The surface we followed was a patch on ThiS, a bacterial thiamine biosynthesis protein, where short helices and loops set aromatic rings among charged side chains. A nanobody covered it with all three CDR loops and part of its framework.

The target's sequence: MPSVHLTRHLYTFFPHLEGQTIVVEASTAGEVVAALERLAPGIGFYICDERGRLRTHVNIFVGKQMIRDRKGLTDAVAADDEVHILQALSGG

The starting binder: QLQLVESGGGLVQAGGSMRLSCAASGSSSLRVMGWHRQAPGKQRELVAAILPRSTMYDDSVKGRFTISRDNTKNTVYLQMNSLKVEDTAVYYCARVRAGYGISYYWGQGTQVTVSS

Predicted structure:
């Protein structure tokens, strides 16, 4: 099962995820996000826009590779992959 | 099947207040809900969300809008104070749906019009 690492900002809203290894049953980037929603209801509001696409200021990496399909989130994820979900903070 | 119904919109003068309601049909809990808005010609955007242990607000509404929940009525509210013309939009409540990706259950929307 792939492991998932979140940007520190998200732990402010989902503190029960902090300090533990998050592993999910998923084979695509979209399935990773869906699995995260099941673990932390409401996290999808932070990750995806109103059409289910990756939000502009959010990036997903599978290993060191940024995903290519921000609209469909179809990028493949293998069982040994580390998935990073990063949110760029923008100033006011 | 989950159905979301918004109400409480209307016309209000700038500086005024309004409360929107989102009710869910069936036995589903409203522990996690988001309010979005869509101004003319713009994309629908998240305004506020209520989560099991926290709330979230877009920077443009912080200090003016408050999201709350009444579990006895299975209803989520958005209290909007100090309204500005730029708050004019159709307001939708939403719940995240997790399948093979992320999608949303949407209500019909309620129009909020803020006049100067």
């Amino acid at each position: 099962m792939p492991s998932v690492h979140l940007t520190r900002h998200l732990y402010t809203f989902f503190p029960h995820l902090e300090g533990q290894t998050i592993v999910v049953e998923a084979s695509t980037a979209g399935e990773v996000v869906a699995a995260l929603e099941r673990l932390a209801p409401g996290i999808g509001f932070y990750i995806c826009d109103e059409r289910g696409r990756l939000r502009t200021h959010v990036n997903i990496f599978v290993g060191k590779q940024m995903i290519r399909d921000r609209k469909g989130l179809t990028d493949a994820v293998a069982a040994d992959d580390e998935v990073h979900i990063l949110q760029a903070l923008s100033g006011g | 099947q989950l159905q979301l119904v918004e109400s409480g919109g209307g016309l209000v003068q700038a500086g005024g207040s309004m409360r929107l309601s989102c009710a869910a049909s069936g036995s589903s809990s409203l522990r996690v809900m988001g309010w979005h808005r869509q101004a003319p010609g713009k994309q629908r955007e998240l305004v506020a969300a209520i989560l099991p242990r926290s709330t979230m607000y877009d920077d443009s509404v912080k200090g003016r809008f408050t999201i709350s929940r009444d579990n006895t009525k299975n209803t989520v509210y958005l209290q909007m104070n100090s309204l500005k013309v730029e708050d004019t939009a159709v307001y939708y409540c939403a719940r995240v749906r997790a399948g093979y990706g992320i999608s949303y259950y949407w209500g019909q929307g309620t129009q909020v019009t803020v006049s100067s």

Every structure here was computed, and every effect came from a model's assessment of the interface, not from measurement. Residues were numbered sequentially along each chain, without an antibody scheme.

At the outset, the binder's framework lay against target Phe45 and Glu50, CDR1 against Pro41, and CDR2 against Phe13, Phe14 and Tyr46. CDR3 stretched from target Glu31 across to Glu50. Each mutant was made from the best design so far, the current lead.

## Mutant 1

With R31E/G101K, predicted affinity improved, and both replacements were carried forward. Binder position 31, in CDR1, had no steady contact before or after. In CDR3, Lys101 grazed target Gly30 and Ala34 as glycine had, and also brushed Lys71 and Gly72. Elsewhere, binder Ser54 settled against target Phe13. These contacts did not reveal which replacement helped.

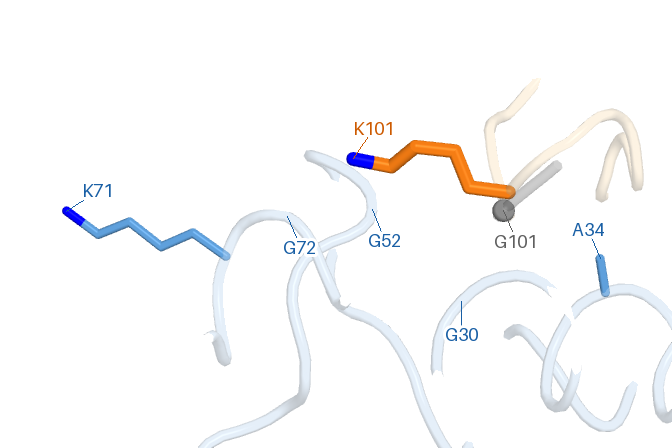
G101K near target Gly30, Ala34, Lys71 and Gly72, with the old side chain gray, the new one orange and the target's residues blue. Each close-up shows one of several predicted models, with close polar atoms joined by dashes; the text goes by what most predictions agree on, which may be fewer bonds.

## Mutant 2

In the model, G34V/M56L seemed to bind far less strongly than the current lead, and it could not be placed reliably. CDR1's Gly34 had skimmed target Phe45, while CDR2's Met56 had rested on target Phe13 and Tyr46. Perhaps valine lacked room, or branched leucine fitted the rings less well than flexible methionine.

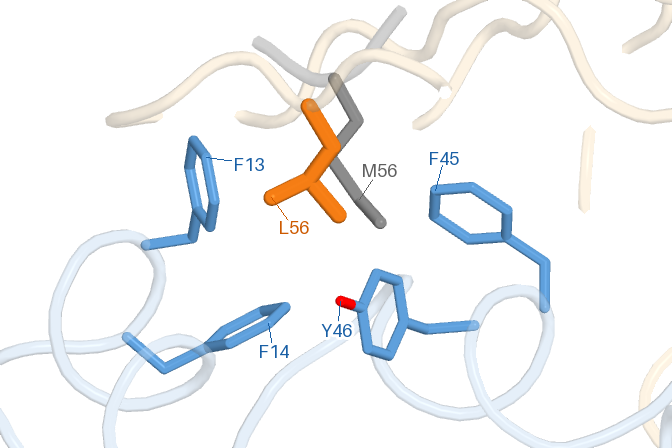
M56L with target Phe13, Phe14, Phe45 and Tyr46.

## Mutant 3

Following R53E, predicted binding was greatly enhanced, and this mutant became the current lead. Arg53, in CDR2, had lacked a steady partner. Glutamate lightly touched target Pro15, and binder Leu51 gained contact with target Phe13. Reversing the charge may have helped the loop settle on the aromatic patch, though such modest contacts hardly explained so large a gain.

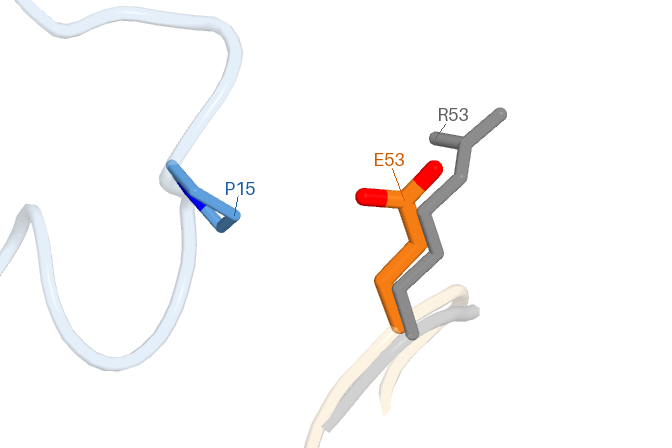
R53E beside target Pro15.

## Mutant 4

Modelled binding after V32T/V96I was much weaker. CDR1's Thr32 stayed on target Pro41, and CDR3's Ile96 added target Gly42 to valine's contacts with Glu37, Gly44 and Phe45. Binder Leu51, however, lost target Phe13. Either the new hydroxyl or the extra bulk could have disturbed the fit.

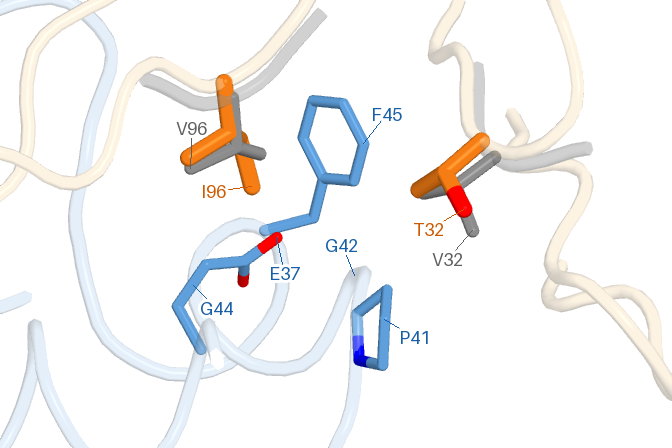
V32T/V96I with target Glu37, Pro41, Gly42, Gly44 and Phe45.

## Mutant 5

For Y100G, predicted affinity was essentially unaltered, so the current lead kept its tyrosine. Both residues only skirted target Gly30, Glu31 and Ala34, suggesting that this CDR3 ring contributed little.

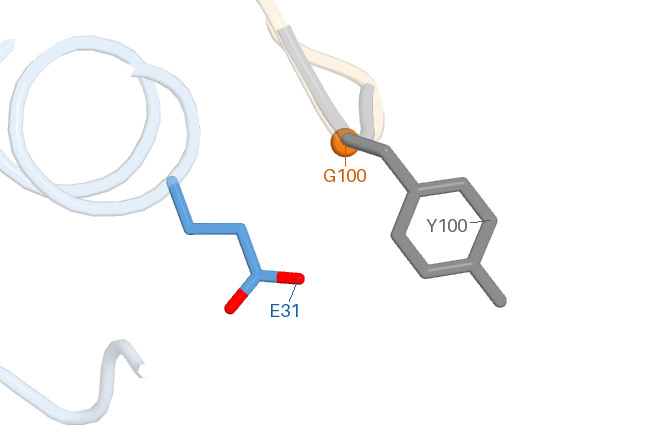
Y100G beside target Glu31.

## Mutant 6

The G34D/Y104F mutant was predicted to bind far less strongly than the current lead, with no dependable pose. CDR3's Tyr104 had lain against target Phe45, Asp49 and Glu50 and hydrogen-bonded to the backbone of Gly44, Cys48 and Asp49. Phenylalanine lacked the hydroxyl for such bonding, while aspartate put a charge where binder Gly34 had approached target Phe45. Either could have been costly.

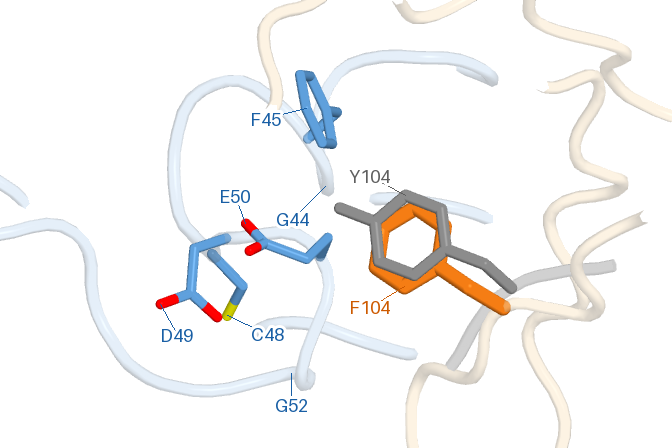
Y104F with target Gly44, Phe45, Cys48, Asp49 and Glu50.

## Mutant 7

Following G99T/K101A/Y104R, all in CDR3, computed binding was sharply reduced, and the model found no convincing arrangement. Binder Gly99 had made a backbone hydrogen bond to target Arg38, whereas Lys101 had only grazed the target. Losing Tyr104's ring and hydrogen bonds was a plausible cause, but the three effects could not be separated.

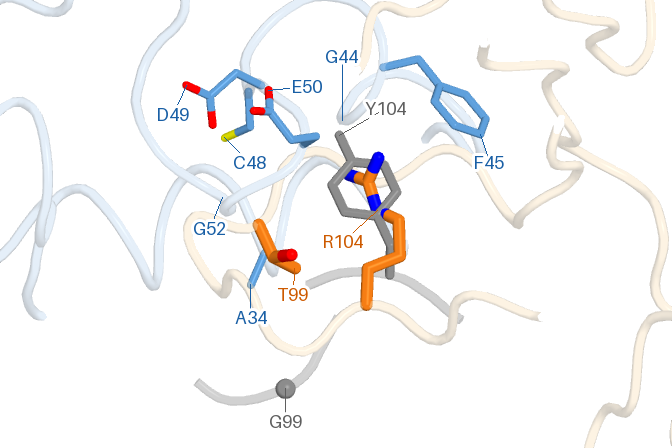
G99T/Y104R laid onto the earlier design's pose, near target Ala34, Gly44, Phe45 and Asp49.

## Mutant 8

Predicted binding after V32T alone was much weaker. Threonine kept valine's contact with target Pro41 and added Phe45, and binder Pro52 also reached Pro41. But binder Leu51 lost target Phe13, and binder Val96 lost target Gly44. With the two side chains so alike in shape, the likely trouble was a hydroxyl in nonpolar surroundings. This replacement could have sufficed to sink V32T/V96I.

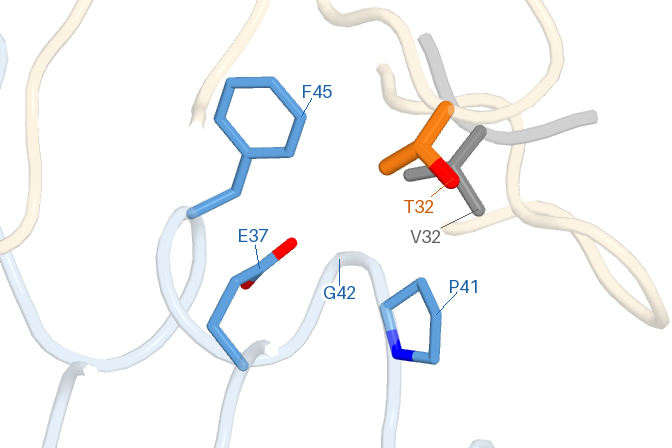
V32T with target Glu37, Pro41, Gly42 and Phe45.

## Mutant 9

With V32Y/A98G, expected affinity was severely compromised, and no reliable complex emerged. Tyrosine may have been too large for Val32's place against target Pro41. In CDR3, Ala98 had nestled against target Ala34, Glu37 and Arg38, with a backbone hydrogen bond to Arg38. Glycine removed its methyl group and may have loosened the loop.

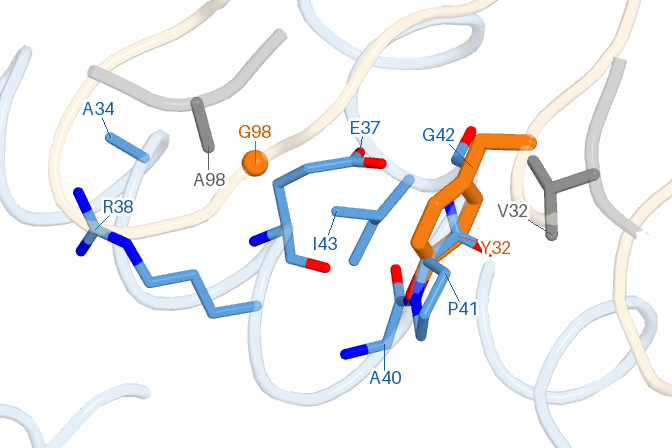
V32Y/A98G laid onto the earlier design's pose, near target Ala34, Glu37, Arg38 and Pro41.

## Mutant 10

In the prediction, G99L seemed to bind far less strongly than the current lead. Glycine's backbone hydrogen bond to target Arg38 gave way to glancing contacts with Ala34 and Arg38. Binder Ile102 gained target Gly44, but binder Leu51 and Ser54 both let go of target Phe13. A greasy side chain beside a charged arginine probably offered nothing to offset those losses.

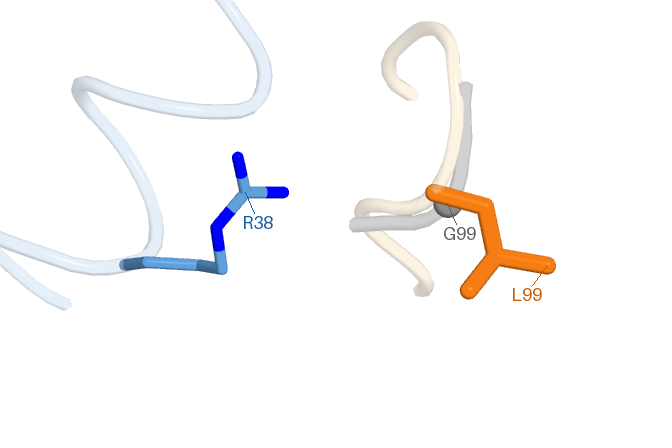
G99L beside target Arg38.

## Mutant 11

Following L51T/A98S/Y100N, modelled binding was greatly reduced. CDR2's Leu51 had pressed against target Phe13, Phe14 and Gly42, whereas threonine merely brushed that area. Ser98 kept none of alanine's steady contacts. Asn100 did form a backbone-to-backbone hydrogen bond with target Glu31, and other contacts came and went. Making two nonpolar contact residues polar probably outweighed the gains.

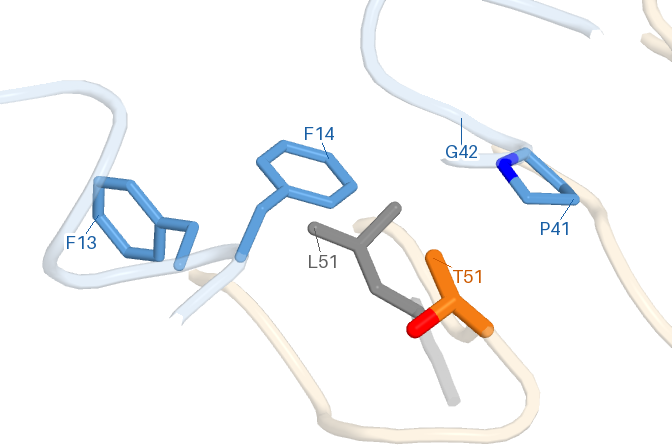
L51T with target Phe13, Phe14, Pro41 and Gly42.

## Mutant 12

Computed binding after V32G/V96A/G99A was far weaker. Gly32 scarcely reached target Pro41, and Ala96 held target Glu37 but lost Gly44 and Phe45. Ala99 preserved the backbone bond to target Arg38, while binder Tyr104 lost its bond to target Cys48. Shrinking both valines together may have hollowed out the interface.

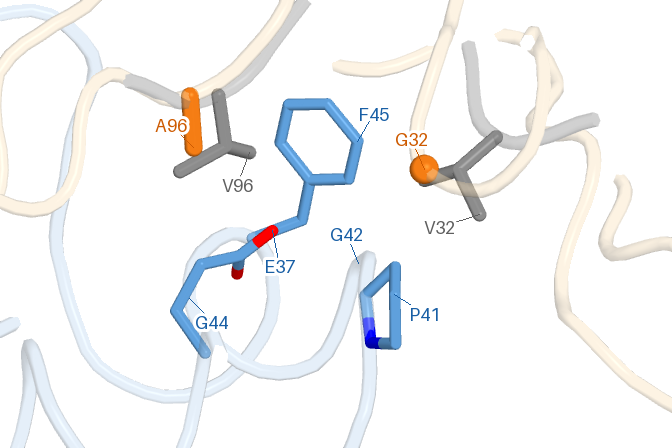
V32G/V96A with target Glu37, Pro41, Gly44 and Phe45.

## Mutant 13

For G99R/I102T, predicted affinity was badly compromised, leaving the pose uncertain. CDR3's Ile102 had covered target Val33, Ala34, Glu37 and Cys48, a largely nonpolar spot that smaller, polar threonine might fill poorly. Arg99 may also have been repelled by target Arg38, glycine's former partner.

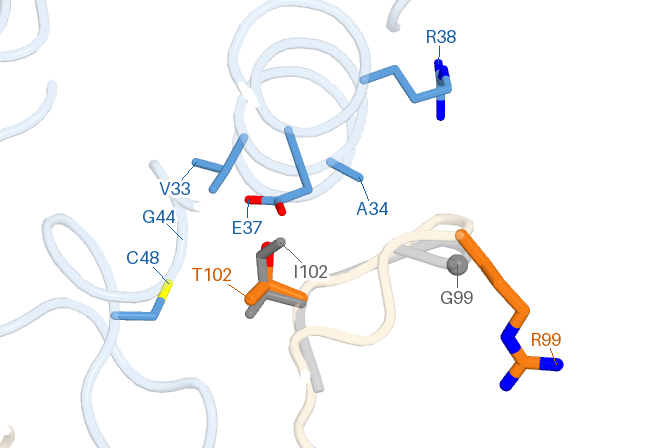
G99R/I102T with target Val33, Ala34, Glu37, Arg38 and Cys48.

## Mutant 14

The V96N mutant was expected to bind less strongly than the current lead. Asparagine hydrogen-bonded to target Glu37 and stayed on Phe45, but gave up valine's packing against Glu37 and Gly44. Binder Val32 picked up target Gly42 and Phe45. The new bond presumably did not repay the cost of taking an amide out of water.

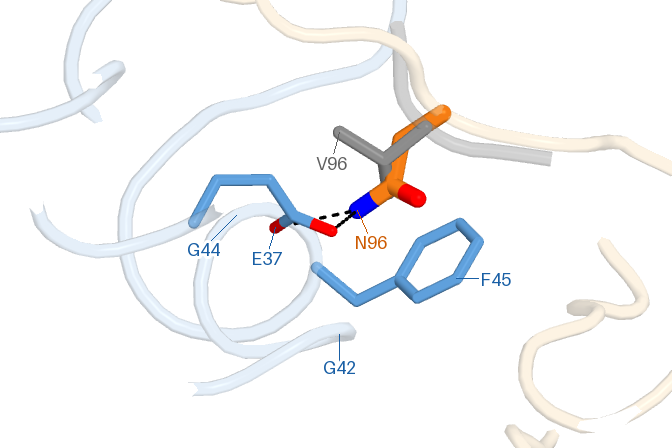
V96N with target Glu37, Gly42, Gly44 and Phe45.

## Mutant 15

Following P52Y, predicted binding fell steeply, and the model could not settle on a pose. CDR2's Pro52 had only just touched target Pro41, so lost contact explained little. Proline may have held the loop in shape, or tyrosine may not have fitted.

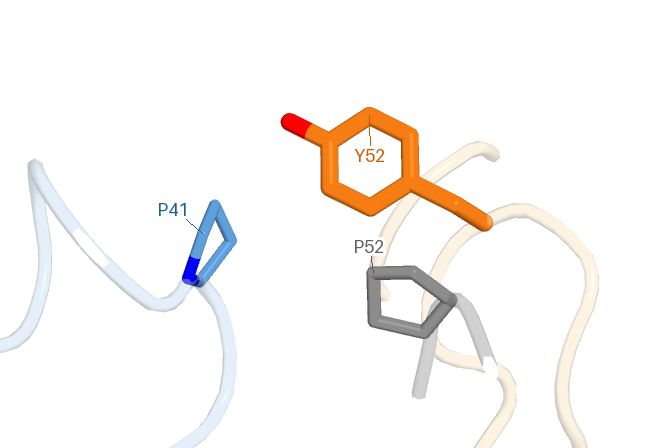
P52Y beside target Pro41.

## Mutant 16

Modelled binding after S54W/Y104V was much weaker, again without a trustworthy pose. CDR2's Ser54 had touched target Phe13 and hydrogen-bonded to its backbone, a close fit that tryptophan might crowd. Valine could hardly reproduce Tyr104's reach to the backbone of target Gly44, Cys48 and Asp49. Neither replacement was tested alone.

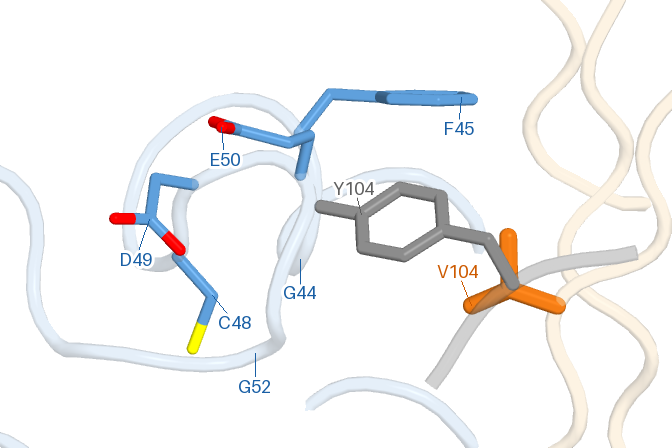
Y104V laid onto the earlier design's pose, near target Gly44, Phe45, Cys48 and Asp49.

## Mutant 17

With V32A/G99E/Y100G, predicted affinity improved, and all three replacements were kept. Ala32 remained a nonpolar partner for target Pro41. Glu99 lost glycine's backbone bond to target Arg38 and only grazed it, though their opposite charges may have compensated. Gly100 formed a backbone-to-backbone hydrogen bond with target Glu31. The binder's own Glu31 and Pro52 closed onto target Pro41, and binder Met56 reached target Phe45. Y100G alone had changed little, and no single replacement could be credited here.

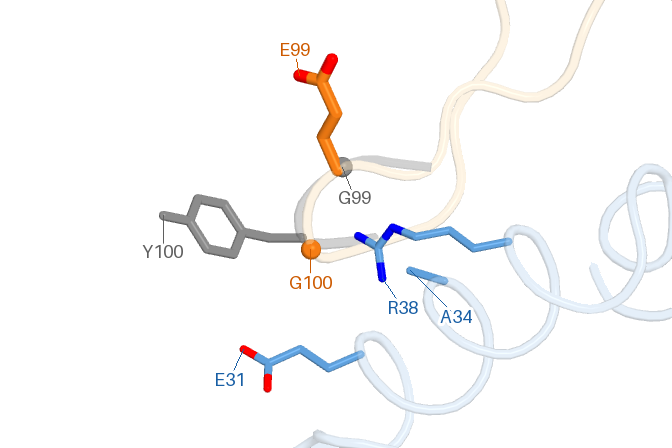
G99E/Y100G with target Glu31, Ala34 and Arg38.

## What the target asked of a binder

That last mutant was the best overall, with predicted binding far stronger than at the start. It carried R31E/V32A/R53E/G99E/Y100G/G101K.

The final binder: QLQLVESGGGLVQAGGSMRLSCAASGSSSLEAMGWHRQAPGKQRELVAAILPESTMYDDSVKGRFTISRDNTKNTVYLQMNSLKVEDTAVYYCARVRAEGKISYYWGQGTQVTVSS

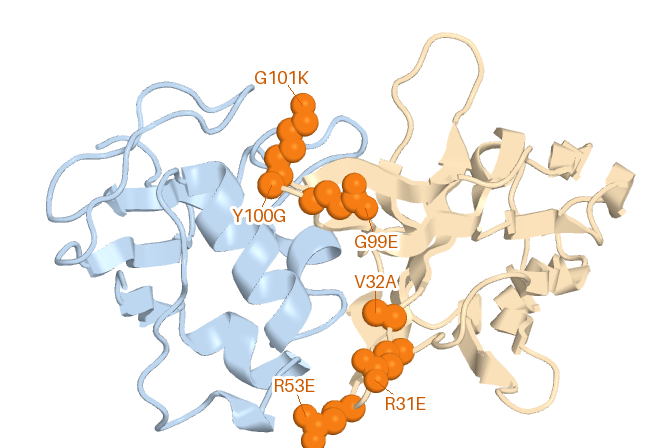
The whole final complex, with the target pale blue, the binder pale orange and the side chains that differ from the start as orange spheres.

So what did the predictions favor? First came a nonpolar cover for the target's rings. Binder Leu46, Ala49 and Val96, along with His36, surrounded target Phe45. Binder Leu51 and Met56 between them covered target Phe13, Phe14 and Tyr46. Target Pro41 suited a compact nonpolar residue at binder position 32, either valine or, in the final combination, alanine, with Pro52 alongside. Binder Ala98 and Ile102 lay along the helix bearing target Glu37.

Second came well-placed polar groups. Binder Tyr104 bonded to the backbone of target Gly44, Cys48 and Asp49, and little Ser54 to that of target Phe13. Every mutant lacking either fared far worse, though each carried other replacements too. Glutamate at binder position 53 gave the clearest single gain, and ended up against target Pro15 and hydrogen-bonded to His16. Binder position 99 accepted glycine or, in combination, glutamate near target Arg38, and position 100 needed no side chain.

Finally, the predictions argued against polar replacements at binder positions 32 and 96, leucine at 99 and tyrosine at 52. Less directly, they warned against enlarging binder Gly34 or trimming Leu51, Ala98 and Ile102. A new contact was no guarantee of a better prediction, particularly when CDR2 loosened its hold on target Phe13.